User: What chemical problem does this site pose for a binder?

Model: The target is a DRBM domain-containing protein from Psathyrellaceae, possibly just one domain of it. The site mixes hydrophobic side chains with charged residues and exposed backbone. A binder, here a nanobody, has to cover the greasy parts while giving partners to the polar groups it takes away from water. All structures and outcomes here are inferred from computer modelling, not measured.

User: The target sequence is: MPEIPVTALHNYMQNRGMLHLLSYADIPSGPCDQQVWTIQCKINGAVMGVGTGRDKQQARRLAAQQALQVIRSESH

The starting nanobody is: EVQLVESGGGLVQAGGSLRLSCAASGRTSSISSFGWFRQAPGKERTFVARIIRSSGNTYYADSVKGRFTISRDNAKNTVYLQMNSLKPEDTAIYYCAAFVERPSGILNLYWGQGTQVTVSS

The two are predicted to dock like this:
Amino acid sequence: MPEIPVTALHNYMQNRGMLHLLSYADIPSGPCDQQVWTIQCKINGAVMGVGTGRDKQQARRLAAQQALQVIRSESH
Amino acid sequence: EVQLVESGGGLVQAGGSLRLSCAASGRTSSISSFGWFRQAPGKERTFVARIIRSSGNTYYADSVKGRFTISRDNAKNTVYLQMNSLKPEDTAIYYCAAFVERPSGILNLYWGQGTQVTVSS
């Protein structure tokens, strides 16, 4: 089962004592009926992941996935 | 307990190159990775590149892949950012970061003071 990036990042930050530094900014653009979401995943005030798309939840997952790649010590 | 000092910023024309350096001092043995972030005027500080100190594995933001190269010299506790094919959009204050992982699993993030990079067209 593939890990869910938002949940995985939440758990990683919690286990590292950094959950309080994790936040998301949801930035809409374009007309309401053609809205595109840019989701910024921030850790300690810095953007570490960005997702874009018309599906807000998918954009959030992409942002979390990128942030995980930045903050996690290793990748396999 | 970790101090970071960036250098190498300046003014350069589009298409040009710059090399940034960041020297780490203090309790440097606990640094697990280095990173570069940047902050353009009116924008958030945003990830650019990271290098794992032990493995040398690198990670890049999509906007800089193929143009920027992060590297490190563990003996000098120094991290570098080679920036090629610079664009006006790369204009920002560039910050060095150190990721410090404690044996308990607690992760701390340390920042330098920043160095200005200005790319003119």
């Amino acid at each position: 089962m593939p890990e869910i990036p938002v949940t995985a990042l939440h758990n990683y930050m919690q286990n590292r004592g950094m959950l309080h530094l994790l936040s998301y900014a949801d930035i809409p653009s374009g007309p309401c009926d053609q809205q595109v979401w840019t989701i910024q995943c921030k850790i300690n005030g810095a953007v570490m992941g960005v997702g874009t798309g018309r599906d807000k939840q998918q954009a959030r997952r992409l942002a979390a996935q990128q942030a995980l790649q930045v903050i996690r010590s290793e990748s396999h | 307990e970790v101090q970071l000092v960036e250098s190498g910023g300046g003014l350069v024309q589009a298409g040009g190159s710059l090399r940034l350096s960041c020297a780490a001092s203090g309790r440097t043995s606990s640094i697990s990775s280095f990173g570069w972030f940047r902050q353009a005027p009116g924008k958030e500080r945003t990830f650019v590149a990271r290098i794992i100190r032990s493995s040398g594995n690198t990670y890049y933001a999509d906007s800089v892949k193929g143009r920027f190269t992060i590297s490190r010299d563990n003996a000098k506790n120094t991290v570098y950012l080679q920036m090629n094919s610079l664009k006006p959009e790369d204009t920002a204050i560039y910050y060095c970061a150190a990721f410090v992982e404690r044996p308990s699993g607690i992760l701390n993030l340390y920042w330098g003071q920043g160095t200005q990079v200005t790319v003119s067209s």

How do they meet?

Model: Numbering is sequential along each chain, not by an antibody scheme. Framework residues Arg45 and Phe47 form backbone hydrogen bonds with the target's Val47, and Glu44 makes a salt bridge to its Lys42. CDR2 reaches the target's Val70 to Arg72, while CDR3 meets its Arg16, Met18 and Ile71. Each step mutates the baseline, the best nanobody so far.

User: What happens with Tyr59 to Arg in CDR2 and Phe99 to Tyr in CDR3?

Model: The pair ranks far worse. Tyr59 only grazes the target's Gln69 and Glu74, while Phe99 rests on its Ile71. A hydroxyl may suit that hydrophobic contact poorly, but the variant has no reliable pose, and either mutation could be responsible.

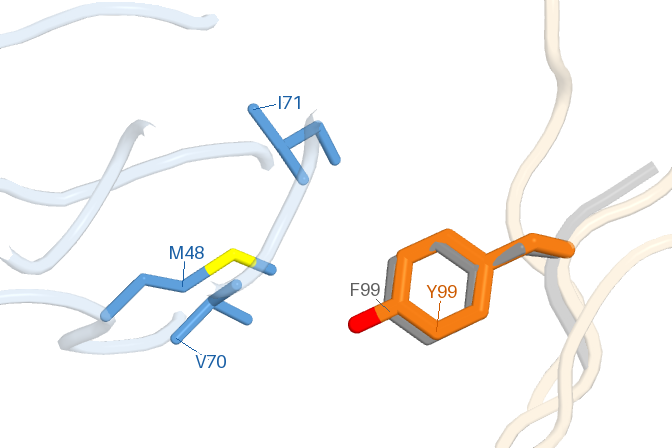
Phe99 to Tyr, overlaid on the earlier pose near the target's Met48, Val70 and Ile71, with the old side chain gray, the new orange and target residues blue. Only one of the repeated predictions is pictured each time, with dashes for its possible hydrogen bonds; a bond that most other predictions lack is treated as absent in the text.

User: And Gly105 to Ser with Leu109 to Ile, both in CDR3?

Model: This comes out far behind in the prediction. Gly105 makes a backbone hydrogen bond to the target's Arg16, and Leu109 brushes its Asn44 and Met48. The variant cannot be placed with confidence. The loop may need glycine's flexibility, though that is not isolated here.

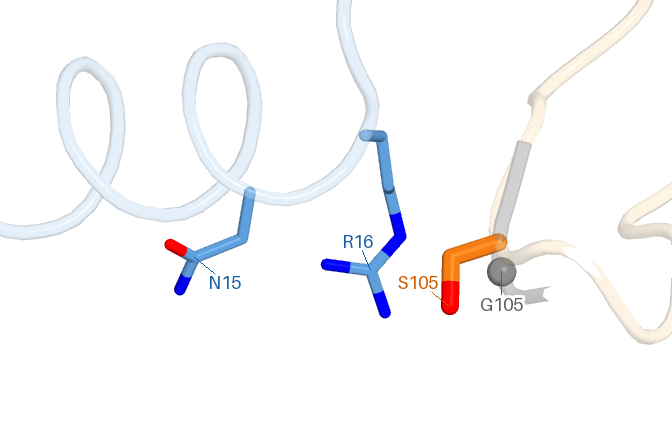
Gly105 to Ser beside the target's Asn15 and Arg16.

User: What about Ile52 to Thr and Tyr59 to Ile in CDR2?

Model: The calculation favors them, and both enter the baseline. Ile59 packs against the target's Gln69 and Val70, whereas tyrosine hardly reached the surface. Position 52 has no lasting contact either way. Phe47 gains the target's Met48, Phe99 trades its Ile71 for its Val70, Arg45 leaves its Ala46, and Leu107 loses a backbone bond to its Arg16. Compact hydrophobic packing plausibly helps, but the mutations share the credit.

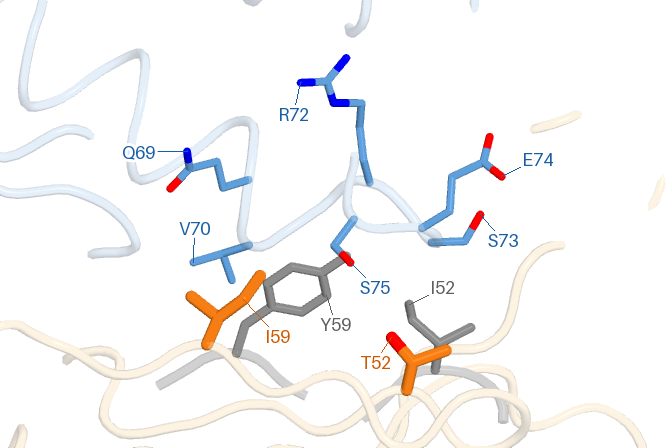
Tyr59 to Ile and Ile52 to Thr, with the target's Gln69, Val70 and Arg72 to Ser75.

User: Asn57 to Trp in CDR2, together with Phe99 to Trp?

Model: A much weaker binder is expected. Neither residue at 57 holds a contact, and Trp99 only skims the target's Val70, where phenylalanine packed. The pose shifts, pulling Phe47 off the target's Met48 and Ile59 off its Gln69 and Val70. The added bulk may not fit.

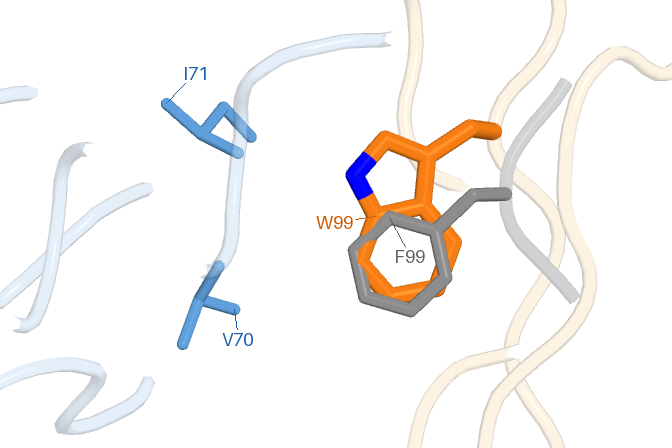
Phe99 to Trp near the target's Val70 and Ile71.

User: How does Phe99 to Asp fare alone?

Model: It is strongly disfavored by the calculation. The ring on the target's Val70 is gone, and no dependable pose remains. A carboxylate is costly to bury, so this position probably needs a nonpolar side chain.

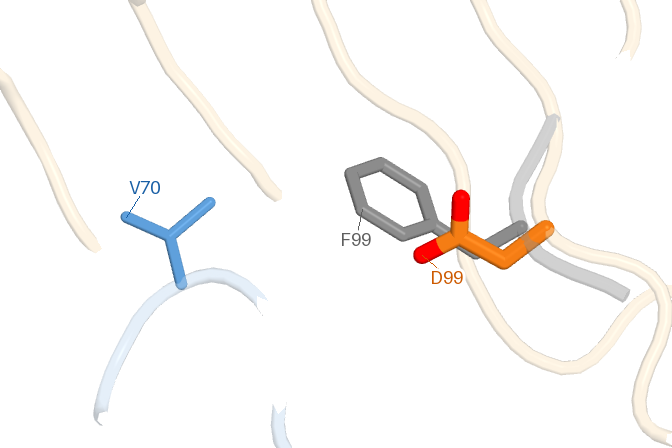
Phe99 to Asp, overlaid on the earlier pose by the target's Val70.

User: Take Arg50 to Met in CDR2 and Leu107 to Lys in CDR3.

Model: Together they rank far worse. Arg50 hydrogen-bonds to the backbone of the target's Val70 and Arg72, which methionine's side chain cannot do. Leu107 covers the target's Met18 and Ile71, an awkward place for a charge. Either loss might explain why the model finds no convincing pose.

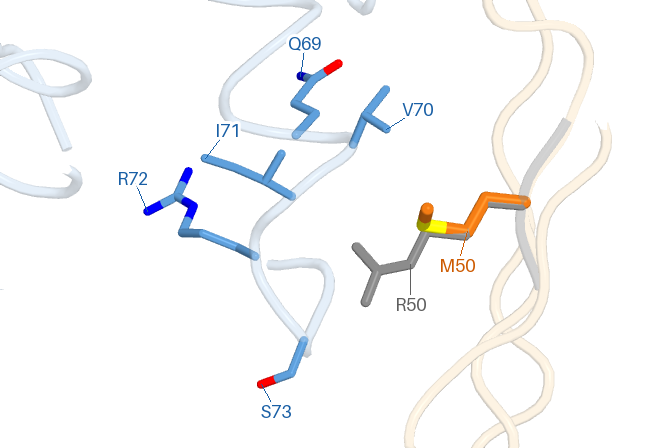
Arg50 to Met, overlaid on the earlier pose along the target's Gln69 to Ser73.

User: What does Asn57 to Ile do by itself?

Model: It falls far behind in the prediction, with no trustworthy pose. Asn57 has no steady target contact in this baseline, so contacts do not explain the result. It may support the shape of CDR2.

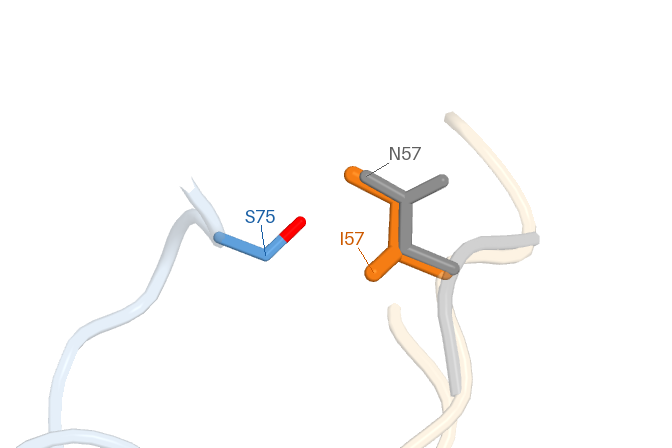
Asn57 to Ile, overlaid on the earlier pose near the target's Ser75.

User: And Glu101 to Arg in CDR3?

Model: That ranks worse. Glu101 forms a salt bridge with the target's Arg16, whereas Arg101 finds no stable partner. Arg50 also loses its bond to the target's Arg72 backbone. A positive charge near that Arg16 is probably unwelcome.

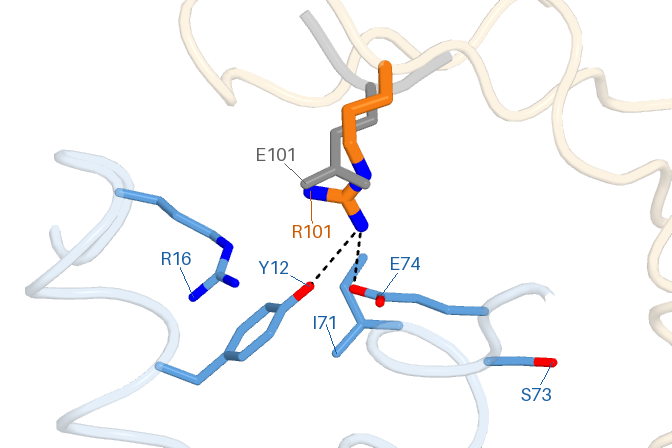
Glu101 to Arg among the target's Tyr12, Arg16, Ile71, Ser73 and Glu74.

User: What about Glu101 to Thr with Leu107 to Phe?

Model: The prediction is about level, so the baseline stays. Phe107 covers the target's Met18 and Ile71 as leucine does. Thr101 gives up the salt bridge, and Arg50 again loses the target's Arg72. The bridge appears dispensable, unless phenylalanine is compensating.

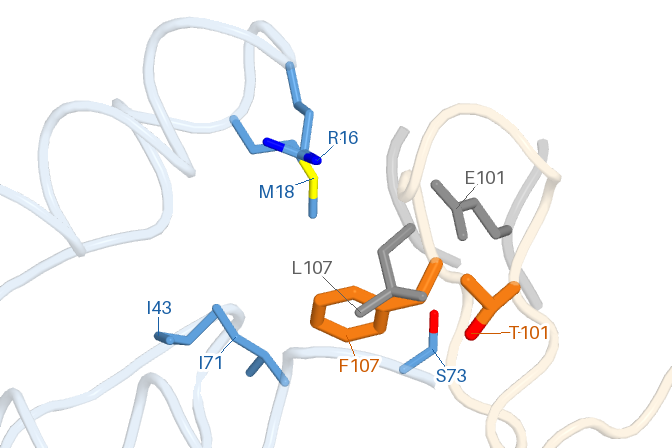
Leu107 to Phe and Glu101 to Thr, with the target's Arg16, Met18, Ile43, Ile71 and Ser73.

User: Ile59 to Leu and Leu109 to Trp?

Model: These are expected to give a weaker binder. Leu59 keeps the contacts with the target's Gln69 and Val70. Trp109 spreads from the target's Met48 onto its Met18, Ile43 and Ile71, but Leu107 loses that Ile71 and Arg50 stops packing on that Val70. The large ring may gain surface by displacing its neighbors.

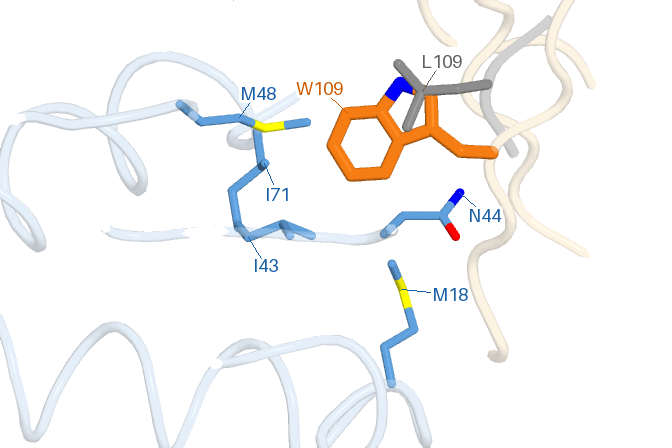
Leu109 to Trp against the target's Met18, Ile43, Asn44, Met48 and Ile71.

User: How about Asn57 to Tyr with Gly105 to Ile?

Model: The calculation strongly disfavors the pair and settles on no clear pose. Asn57 has no firm contact to lose, while Gly105 bonds to the target's Arg16. Bulk at either position could distort a loop.

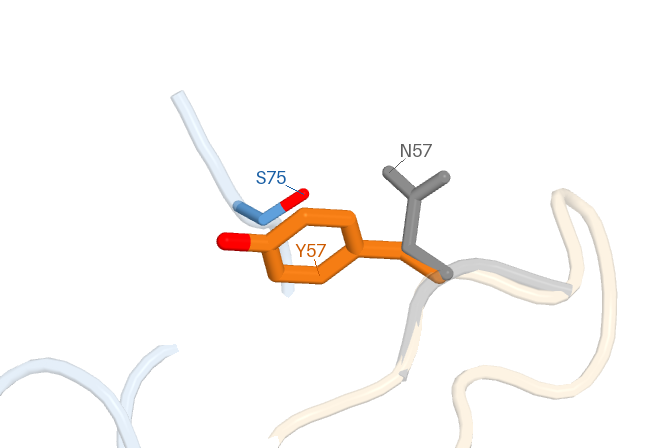
Asn57 to Tyr, overlaid on the earlier pose near the target's Ser75.

User: And Arg50 to Glu with Gly105 to Gln?

Model: They rank far worse, and the binder's placement becomes uncertain. Glutamate cannot donate hydrogen bonds to the backbone oxygens of the target's Val70 and Arg72, and may repel them. Gln105 could also disturb the contact with the target's Arg16.

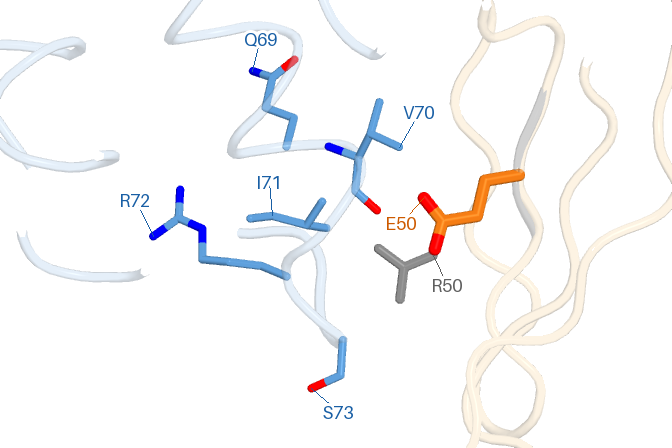
Arg50 to Glu, overlaid on the earlier pose along the target's Gln69 to Ser73.

User: What follows from Glu101 to His and Ile106 to Gln in CDR3?

Model: This variant comes out ahead in the prediction and becomes the baseline. In place of the salt bridge, His101 hydrogen-bonds to the target's Ile71 backbone and packs on its Ser73. Gln106 lies against the target's Met18, as isoleucine did. Thr52 gains packing and a hydrogen bond with the target's Glu74, which Asn57 now engages too. The gain may come from this polar network, though neither mutation is tested alone.

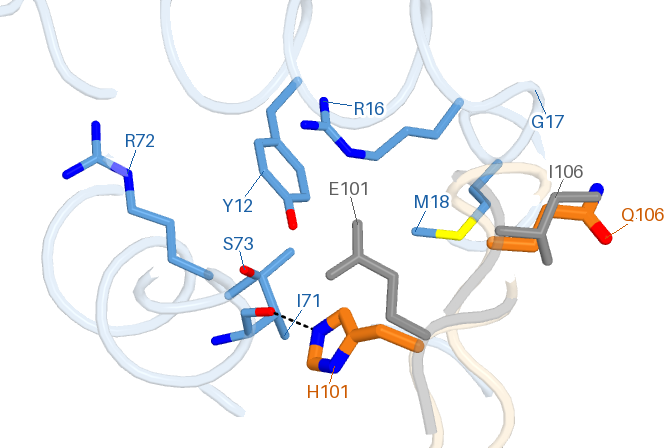
Glu101 to His and Ile106 to Gln, with the target's Arg16, Met18, Ile71 and Ser73.

User: Then what does His101 to Arg do?

Model: It ranks far worse. Histidine's contacts with the target's Ile71 and Ser73 give way to a positive charge close to its Arg16, and Asn57 loses the target's Glu74. Repulsion would fit both arginine results at this position.

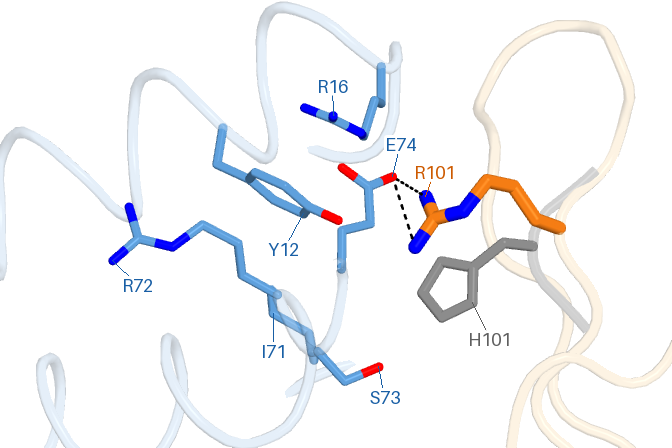
His101 to Arg near the target's Tyr12, Arg16 and Ile71 to Glu74.

User: And His101 to Gln?

Model: The prediction puts it far behind. Gln101 barely reaches the target's Arg16 and Ser73 and lacks the bond to its Ile71. Polarity alone seems insufficient, and histidine's rigid ring may hold a hydrogen-bonding group in just the required place.

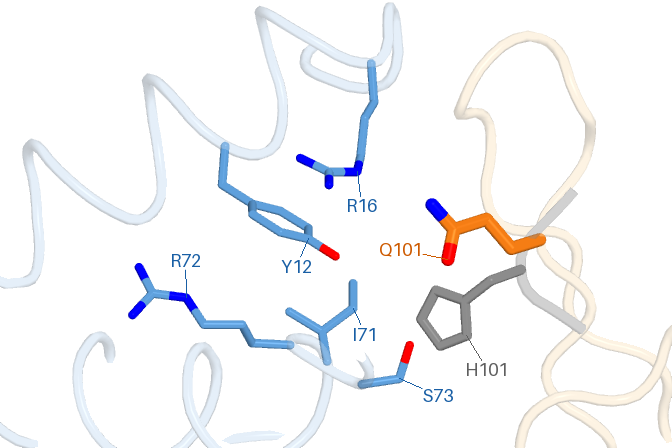
His101 to Gln near the target's Tyr12, Arg16 and Ile71 to Ser73.

User: What about Phe99 to Gly with Gly105 to Ala?

Model: Much weaker binding is predicted. Ala105 packs on the target's Arg16, which glycine only brushes in this baseline, but Gly99 leaves the target's Val70. Glu44 moves from the target's Val47 toward its Lys42, Arg50 gains a bond to its Gln69 backbone, and Asn57 loses its Glu74. Removing the ring may loosen the fit.

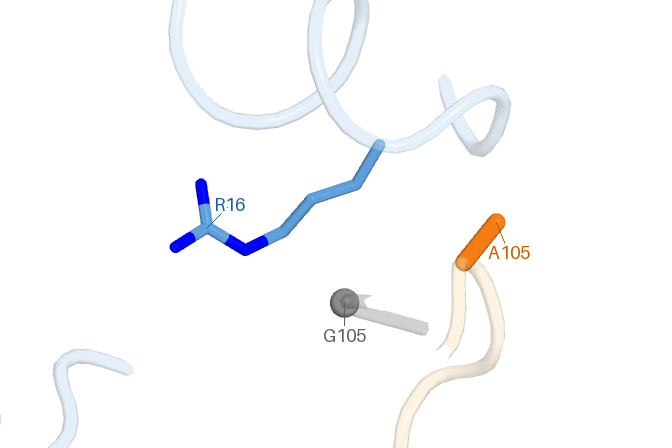
Gly105 to Ala beside the target's Arg16.

User: Leu107 to Tyr and Leu109 to Arg?

Model: These are heavily disfavored by the calculation, which yields no credible pose. Leu107 sits on the target's Met18 and Ile71, and Leu109 lightly touches its Asn44 and Met48. Since a variant with Phe107 held level earlier, the hydroxyl or the new charge is a likelier cause than the ring.

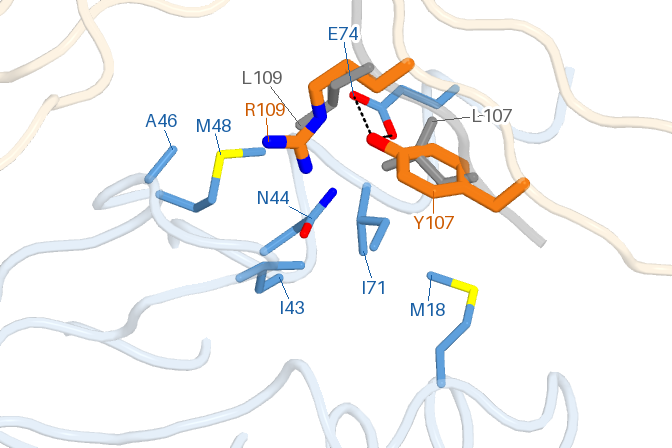
Leu107 to Tyr and Leu109 to Arg, with the target's Met18, Ile43, Asn44, Met48 and Ile71.

User: And Phe99 to Gln with Gly105 to Ala?

Model: This pair ranks far worse and has no well-defined pose. A polar amide replaces the ring on the target's Val70, consistent with a need for hydrophobic packing there. Ala105, beside the target's Arg16, may contribute too.

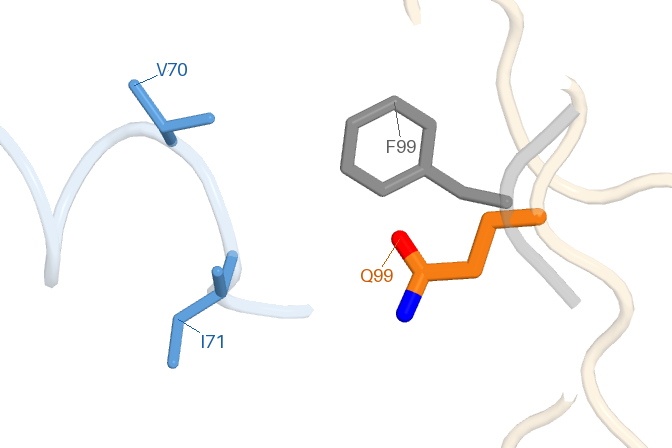
Phe99 to Gln, overlaid on the earlier pose by the target's Val70 and Ile71.

User: How does Arg50 to Lys fare?

Model: It is expected to be a stronger binder and is carried forward. Like arginine, lysine bonds to the backbone of the target's Val70 and Arg72 and packs on that Val70. The contacts do not explain the gain, though the smaller charged tip may fit the backbone oxygens more neatly.

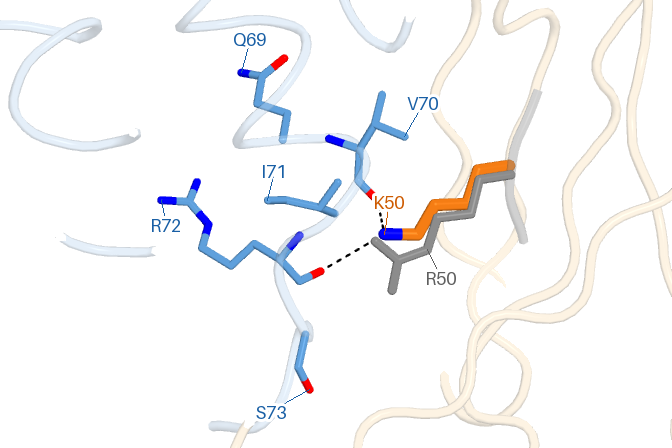
Arg50 to Lys along the target's Gln69 to Ser73.

User: Which design is best overall?

Model: The one combining Arg50 to Lys, Ile52 to Thr, Tyr59 to Ile, Glu101 to His and Ile106 to Gln. It ranks far better than the start, with a confidently predicted interface.

Its sequence is: EVQLVESGGGLVQAGGSLRLSCAASGRTSSISSFGWFRQAPGKERTFVAKITRSSGNTIYADSVKGRFTISRDNAKNTVYLQMNSLKPEDTAIYYCAAFVHRPSGQLNLYWGQGTQVTVSS

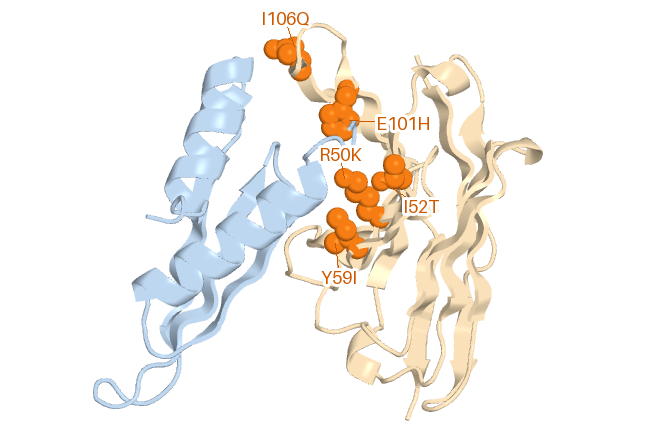
The whole final complex, with the target pale blue, the binder pale orange and the side chains that differ from the start as orange spheres.

User: What does this target want from a binder?

Model: The predictions favor hydrophobic cover bordered by well-placed hydrogen bonds. The framework, never varied here, pairs with the backbone of the target's Val47, covers its Ala46 and Met48, and bridges to its Lys42. Ile59 and Phe99 supply nonpolar packing on the target's Val70, and position 107 suits leucine, or perhaps phenylalanine, against its Met18 and Ile71.

For the target's backbone from Val70 to Arg72, the calculation prefers a positive donor at 50, lysine over arginine, and histidine at 101. The small polar Thr52, Ser55 and Asn57 surround the target's Glu74, and Gly105 bonds to its Arg16.

The predictions argue against arginine at 101, a charge at 99 and hydrophobic bulk at 57. Less certainly, because those mutations come in pairs, they also discourage other replacements of Phe99, any side chain at 105, loss of the positive charge at 50, polar groups at 107, and large or charged residues at 109.